Interviewer: A valine on a strand of our target, a bacterial OB-fold domain-containing protein, forms a hydrophobic patch with a leucine and an isoleucine. A nanobody is modelled against it.

The target sequence is: MNLKPSLITFILAACFSGNVLAQYTGPTTGQMHHLKEILEDSKDEQQVRIKGYLIEKTGDETYLFESDNHVISVEIEQEDFPRQEFNETHLIEITGEVDRDKGEQPEIEVDSITIVK

The starting nanobody is: QVQLVESGGGLVQAGGSLTLSCVASGRTHLIKFMGWFRQAPGKEREFVAAINWSDGSTNYADSVKGRFTISRDDAKNTVYLQMNSLKPEETAVYYCAAVYLWVDPRLEEEYLYWGQGTQVTVSS

The predicted pose of the binder on its target:
């Protein structure tokens, strides 16, 4: 059963008890994830923050991201790239959400990229 | 990126043996699987064998089990395919492939890097 904002707005009176499907599970200030753990133990839609390298473009909006000798496929929309140019030799920090398809290695839908100095 | 160069193909009599090699260069430290695929004339490319680069575990197509052996030499970034008891229907171009991702290594579509192929011809 989906909770609607309007139904919750009736705190209202009509109770959508406790079926809040999302708790905040995303990154907090200072929390950093390791790619190995994301590959092994992450949940679908989990928010992550990781440092690494964007080592190869594989499609229109898809790339390979490497961290500590692990690789994951990432999706990055053009608008989310920083204006400063960078390449595979630059350490970057990405934030985004894990996307798990059934039976496949997870991917990350990237929300932001910061070039690390 | 990884560049792959196959070698060792040629003409061999049915029942004979042949060893293929594939040398990898580039970002080879990221490879998770290397594999061999083959494409016979008029047929789709099919899986032959794969090896997990980290633990050495192997996968084989049913048609080659017991006759083919995939192995590796980490120091040379090379994978080998030892082919014994070859049959005429195994005449094909053999391709080496590699991937950085933890995927099903039997699926052709999961491999990102491919060699040019080496011809194997098995005569009757």
């Amino acid at each position: 059963m989906n909770l609607k904002p309007s139904l919750i707005t009736f705190i209202l009176a009509a109770c959508f008890s406790g079926n809040v499907l999302a708790q905040y599970t995303g990154p907090t200030t200072g929390q950093m994830h390791h790619l190995k753990e994301i590959l092994e133990d992450s949940k679908d839609e989990q928010q992550v923050r990781i440092k690494g390298y964007l080592i190869e473009k594989t499609g229109d909006e898809t790339y390979l991201f490497e961290s500590d000798n692990h690789v994951i496929s990432v999706e990055i929309e053009q608008e989310d790239f920083p204006r400063q140019e960078f390449n595979e030799t630059h350490l970057i920090e990405i934030t985004g959400e894990v996307d798990r398809d059934k039976g496949e290695q997870p991917e990350i839908e990237v929300d932001s990229i910061t070039i690390v100095k | 990126q990884v560049q792959l160069v196959e070698s060792g193909g040629g003409l061999v009599q049915a029942g004979g043996s042949l060893t293929l090699s594939c040398v990898a260069s580039g970002r080879t430290h990221l490879i998770k699987f290397m594999g061999w695929f083959r494409q016979a004339p008029g047929k789709e490319r099919e899986f032959v064998a794969a090896i997990n680069w980290s633990d050495g575990s192997t996968n084989y197509a049913d048609s080659v089990k017991g006759r083919f052996t995939i192995s590796r030499d980490d120091a040379k970034n090379t994978v080998y395919l030892q082919m014994n008891s070859l049959k005429p229907e195994e005449t094909a171009v053999y391709y080496c492939a590699a991937v950085y991702l933890w995927v099903d290594p039997r699926l052709e579509e999961e491999y990102l890097y491919w060699g040019q192929g080496t011809q194997v011809t098995v005569s009757s």

How do they meet?

Designer: All the structures and outcomes here are computed predictions, not measurements. Numbering runs sequentially along each chain, with no antibody scheme. The binder's CDR1 and CDR3 loops cover that patch, target V71, L64 and I55, and reach the polar residues around it.

Interviewer: Our template is the best design so far, initially this one. What do the binder replacements H29Q, L101W and L112I do?

Designer: In CDR1, H29 grazes target N69. In CDR3, L101 rests on target L64, V71, I72 and Q105, and L112 on L64. The mutant is a predicted loss. W101 misses target I72, I112 eases off L64, and binder Y100 leaves I55, although binder V103 gains Q105. Tryptophan may be too bulky here.

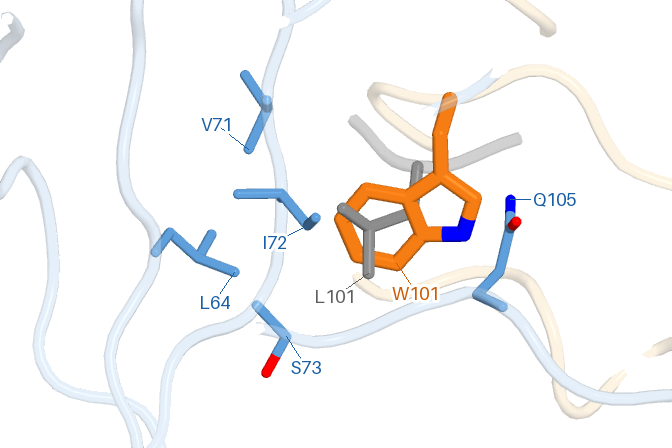
L101W is shown with the old side chain gray, the new one orange, and target L64, V71, I72 and Q105 blue. Each close-up shows one of several predicted models, with close polar atoms joined by dashes; the description keeps to bonds found in a majority of the models.

Interviewer: And R27L, H29V and L101V?

Designer: R27, in CDR1, lies against target I55, H29 is beside target N69, and L101 covers the patch. A large loss is predicted. The binder has no reliable placement, so contacts cannot explain it.

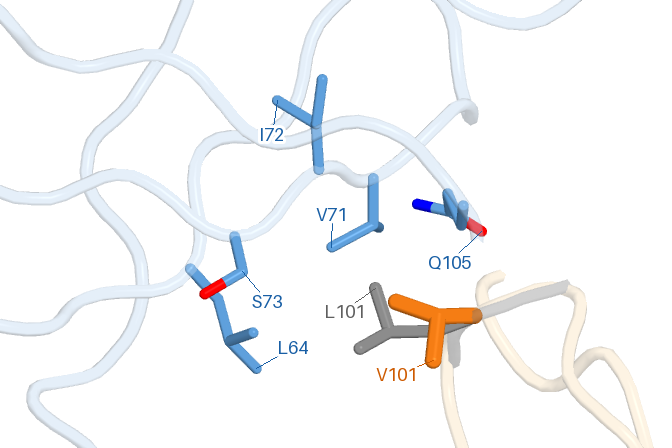
L101V is overlaid on the template's pose near target L64, V71, I72 and Q105.

Interviewer: What about L30Y with Y113V?

Designer: L30, in CDR1, nestles among target E66, N69 and V71, while Y113, in CDR3, leans on target E56 and hydrogen-bonds to it. This is a large predicted loss, with an uncertain pose. Valine cannot make that bond, and tyrosine may crowd position 30.

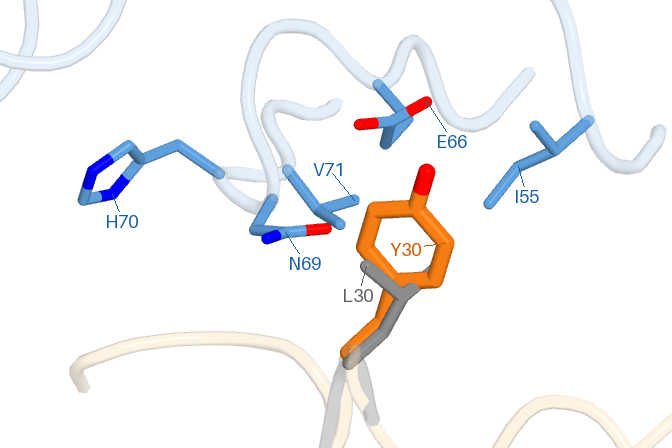
L30Y is overlaid on the template's pose among target E66, N69 and V71.

Interviewer: How do L101F, E109K and E110W fare?

Designer: L101 sits on the patch, whereas neither CDR3 glutamate has a steady partner. They bring a predicted gain, and this mutant becomes the template. F101 meets target V71 and Q105, W110 lies on target E104 and Q105, and K109 brushes target G103. Binder V103 also reaches Q105, while binder Y100 loses I55, L112 loosens from L64, and W102 loses its backbone bond to Q105. Removing negative charges near target E104 and covering its loop plausibly helps, though no replacement is isolated.

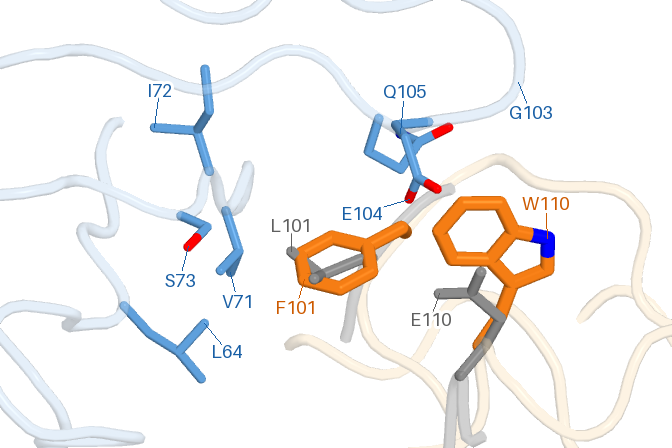
L101F and E110W appear with target V71, G103, E104 and Q105.

Interviewer: What happens with Y100F and W102G?

Designer: In CDR3, Y100 covers target L64 and V71, and W102 skims target H70 and Q105. The prediction is a large loss. Binder K32 loses its hydrogen bond to the backbone of target N69. Yet F100 adds target I55, G102 bonds to target Q105, and K109 pairs with target E104, so the contacts explain this poorly.

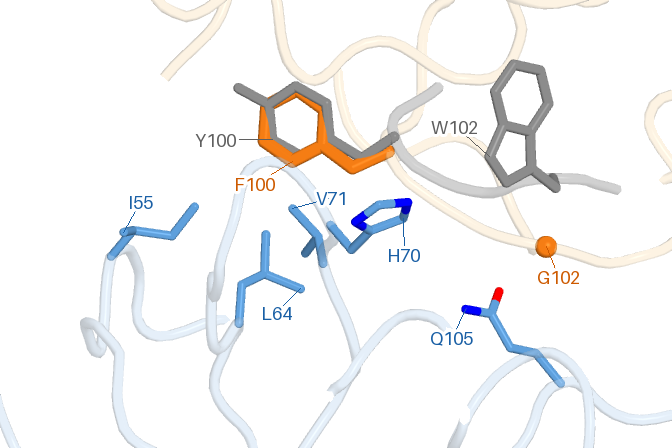
Y100F and W102G are drawn with target I55, L64, H70, V71 and Q105.

Interviewer: And R27Q, H29Y and W110Y?

Designer: R27 contacts target I55, H29 grazes target N69, and W110 covers target E104 and Q105. Replacing them gives a large predicted loss and no dependable pose. The smaller side chains at 27 and 110 may cover less surface.

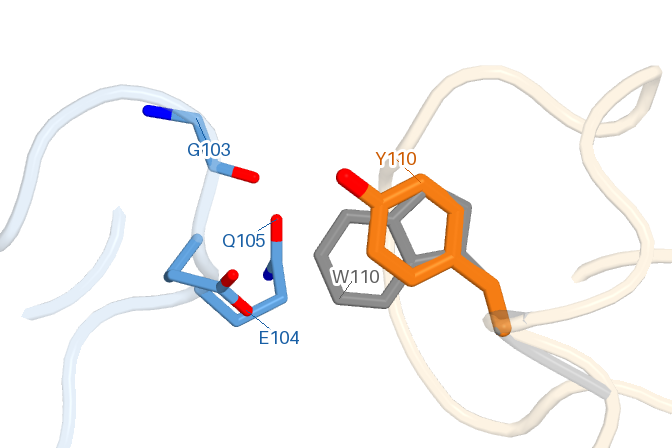
W110Y is overlaid on the template's pose beside target G103, E104 and Q105.

Interviewer: What of R27P with L112R?

Designer: R27 rests on target I55, and L112 now only brushes target L64. A loss is predicted. R112 reaches target T58, but P27 has no lasting contact, perhaps because proline lacks arginine's reach.

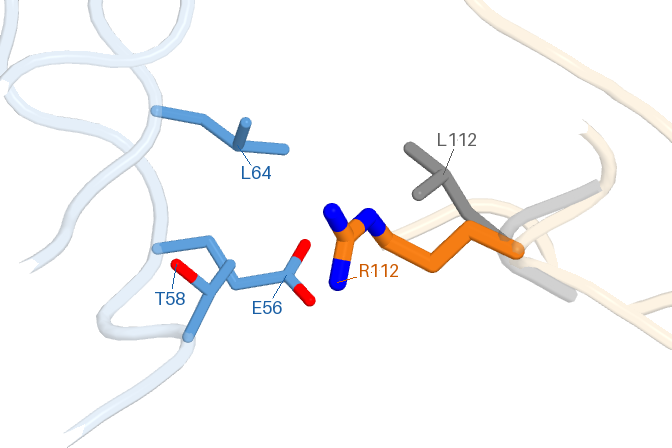
L112R is shown near target E56, T58 and L64.

Interviewer: How about F101W, W110H and Y113N?

Designer: F101 touches target V71 and Q105, W110 the target's E104 loop, and Y113 target E56. The mutant shows a large predicted loss and cannot be placed reliably. Reshaping these aromatic contacts together may disturb too much of the interface.

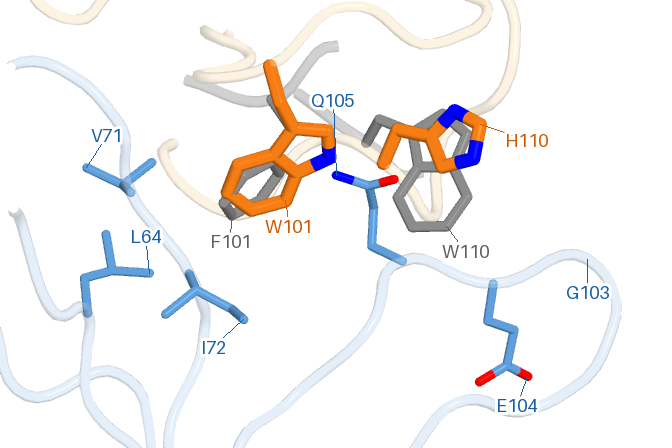
F101W and W110H appear with target L64, V71, E104 and Q105.

Interviewer: What do H29N, S54D and Y100L give?

Designer: H29 skims target N69, S54 in CDR2 has no steady partner, and Y100 spans target L64 and V71. They give a predicted loss. D54 stays unengaged, while N29 bonds to target N69 and other contacts appear, including a salt bridge from K109 to target E104. L100 keeps only V71, suggesting that a ring spans the patch better.

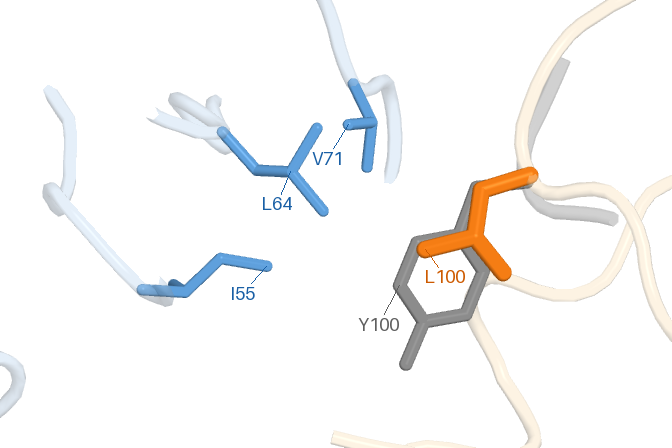
Y100L is drawn against target I55, L64 and V71.

Interviewer: And K32L, Y100F and Y113R?

Designer: K32, in CDR1, hydrogen-bonds to the backbone of target N69, Y100 covers the patch, and Y113 bonds to target E56. Here the predicted loss is large, and the pose unresolved. Leucine cannot supply lysine's bond, and arginine's charge may be no substitute for the tyrosine ring.

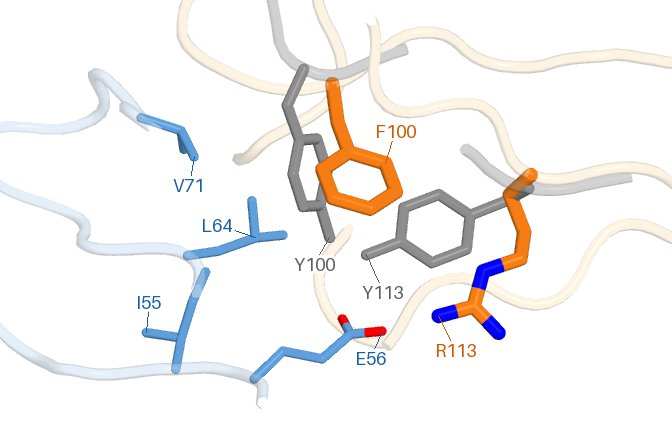
Y100F and Y113R are overlaid on the template's pose near target E56, L64 and V71.

Interviewer: What about V99T with W102G?

Designer: V99, in CDR3, makes no stable target contact, and W102 only skims target H70 and Q105. This is a predicted gain, and both replacements enter the template. T99 remains unengaged, G102 grazes Q105, and K109 forms a salt bridge with target E104. The loop may settle differently, but W102G also features in a large loss alongside Y100F, so glycine alone cannot take the credit.

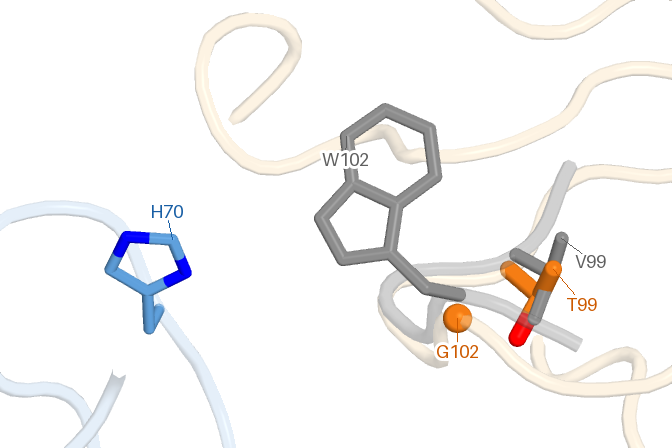
W102G and V99T are shown with target H70.

Interviewer: How do H29D, L112S and Y113F compare?

Designer: H29 and L112 lightly touch target N69 and L64 respectively, and Y113 bonds to target E56. A large predicted loss follows, without a trustworthy pose. Phenylalanine lacks the bonding hydroxyl, and aspartate may be unwelcome near this acidic surface.

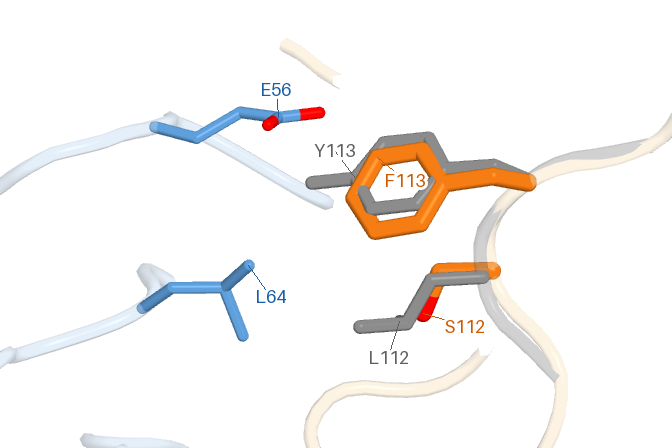
Y113F and L112S are overlaid on the template's pose beside target E56 and L64.

Interviewer: And R27Y with L30K?

Designer: R27 lies on target I55, and L30 among target E66, N69 and V71. The result is a large predicted loss, with no settled placement. Burying lysine's charge against V71 could be costly, though R27Y may also contribute.

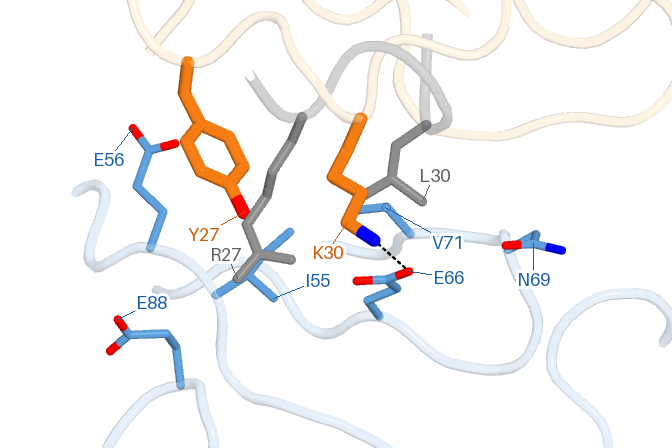
L30K and R27Y appear with target I55, E66, N69 and V71.

Interviewer: What comes of Y100F and L112Q?

Designer: Y100 rests on target L64 and V71, and L112 brushes L64. The pair is a predicted loss. Both new residues keep those contacts, which leaves the cause unclear.

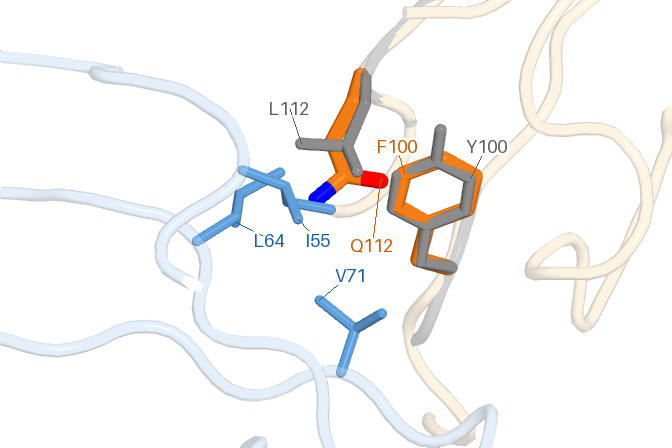
Y100F and L112Q are drawn with target I55, L64 and V71.

Interviewer: What about R27K, Y100G and F101Y?

Designer: R27 meets target I55, Y100 target L64 and V71, and F101, in this template, target L64, I72 and Q105. The predicted loss is large, and the pose doubtful. Glycine strips a ring from the hydrophobic patch, a likely cause, though not an isolated one.

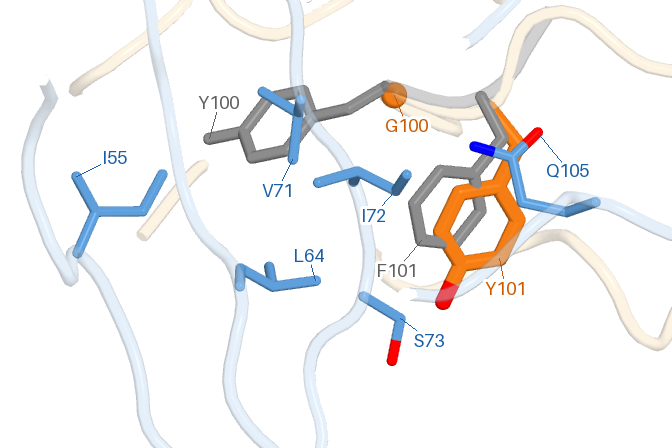
F101Y and Y100G are overlaid on the template's pose near target L64, V71, I72 and Q105.

Interviewer: And F101L, L112F and Y113N?

Designer: F101 contacts target L64, I72 and Q105, L112 grazes L64, and Y113 bonds to target E56. They amount to a predicted loss. L101 adds target V71, F112 finds target T58, and binder H29 bonds to target N69. However, N113 hardly reaches E56, binder Q1 loses the backbone bond it makes to E56 in the template, and W110 leaves Q105. Those lapses probably outweigh the additions.

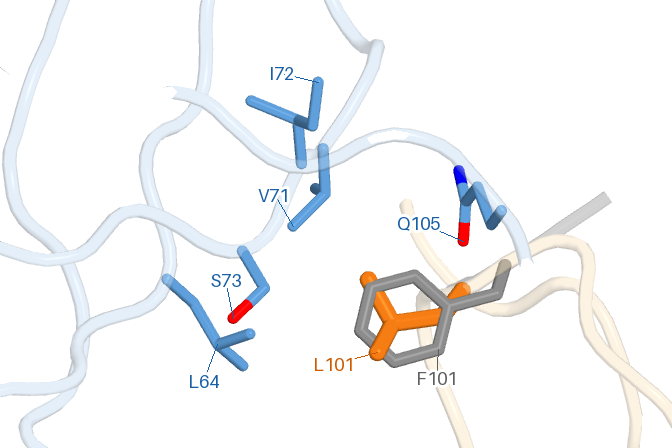
F101L is shown among target L64, V71, I72 and Q105.

Interviewer: How do K32L, L112V and Y113L fare?

Designer: K32 and Y113 hydrogen-bond to target N69 and E56 respectively, while L112 skims target L64. A large loss is predicted. V112 still skims L64, but L32 disengages, L113 merely brushes E56, and binder Q1 loses its bond there. A new salt bridge from R27 to target E66 apparently cannot make up for the missing hydrogen bonds.

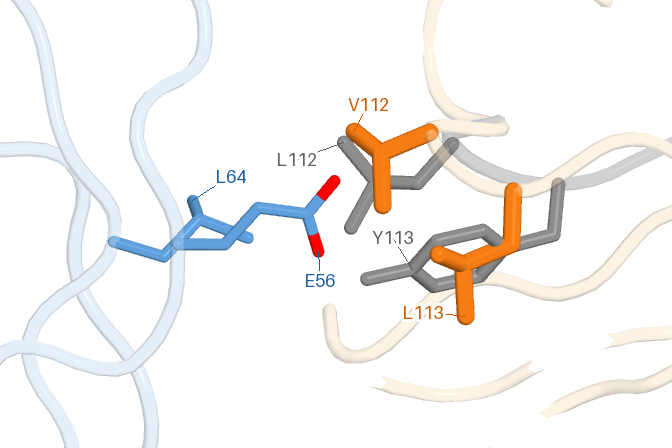
Y113L and L112V appear beside target E56 and L64.

Interviewer: What do Y100F, V103G and D104N do?

Designer: Y100 covers target L64 and V71, binder V103 touches target Q105, and binder D104 has no steady partner. The mutant is a predicted gain and becomes the template. F100 keeps the same contacts, binder G103 and N104 make no lasting ones, and G102 gains a backbone hydrogen bond to target Q105. A more flexible, less acidic loop may be responsible, since the other mutants carrying Y100F all lose.

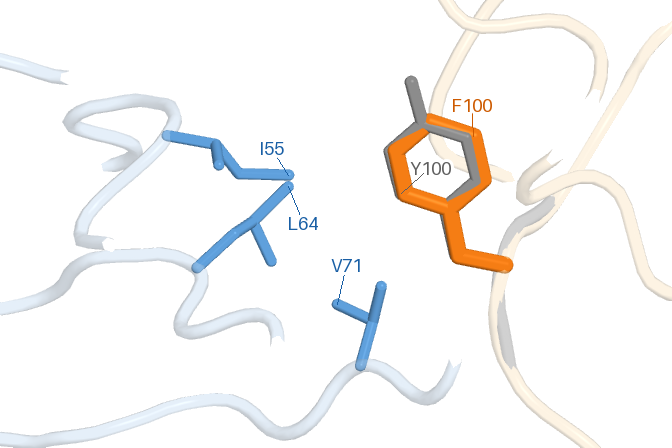
Y100F is drawn against target I55, L64 and V71.

Interviewer: Which design is best overall?

Designer: That template, a large predicted gain over the start, with a confidently modelled interface. It carries V99T, Y100F, L101F, W102G, V103G, D104N, E109K and E110W.

Its sequence is: QVQLVESGGGLVQAGGSLTLSCVASGRTHLIKFMGWFRQAPGKEREFVAAINWSDGSTNYADSVKGRFTISRDDAKNTVYLQMNSLKPEETAVYYCAATFFGGNPRLEKWYLYWGQGTQVTVSS

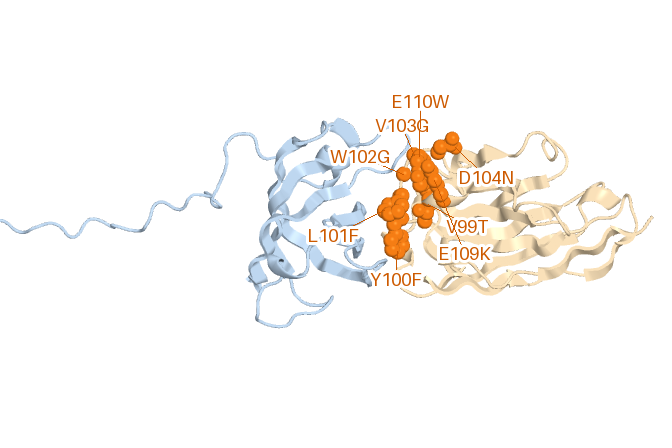
The whole final complex shows the target pale blue, the binder pale orange, and side chains that differ from the start as orange spheres.

Interviewer: So what does this target want from a binder?

Designer: The predictions favor hydrophobic cover for its strands: binder F100 and F101 over target L64, V71 and I72, with L30 against target V71 and R27 along target I55. Around that, they favor hydrogen-bond donors, with Y113 reaching target E56 and K32 reaching target N69 or, in the final design, H70. For the target's G103 to Q105 loop, they favor a positive K109, a broad W110 ring and a flexible, less acidic CDR3 whose G102 backbone bonds to Q105.

They disfavor removing the ring at binder position 100, putting tryptophan at 101, or replacing R27, L30, K32 or Y113. No mutant that alters H29 or L112 gains either. Because the replacements all come in groups, these preferences are inferences about each position.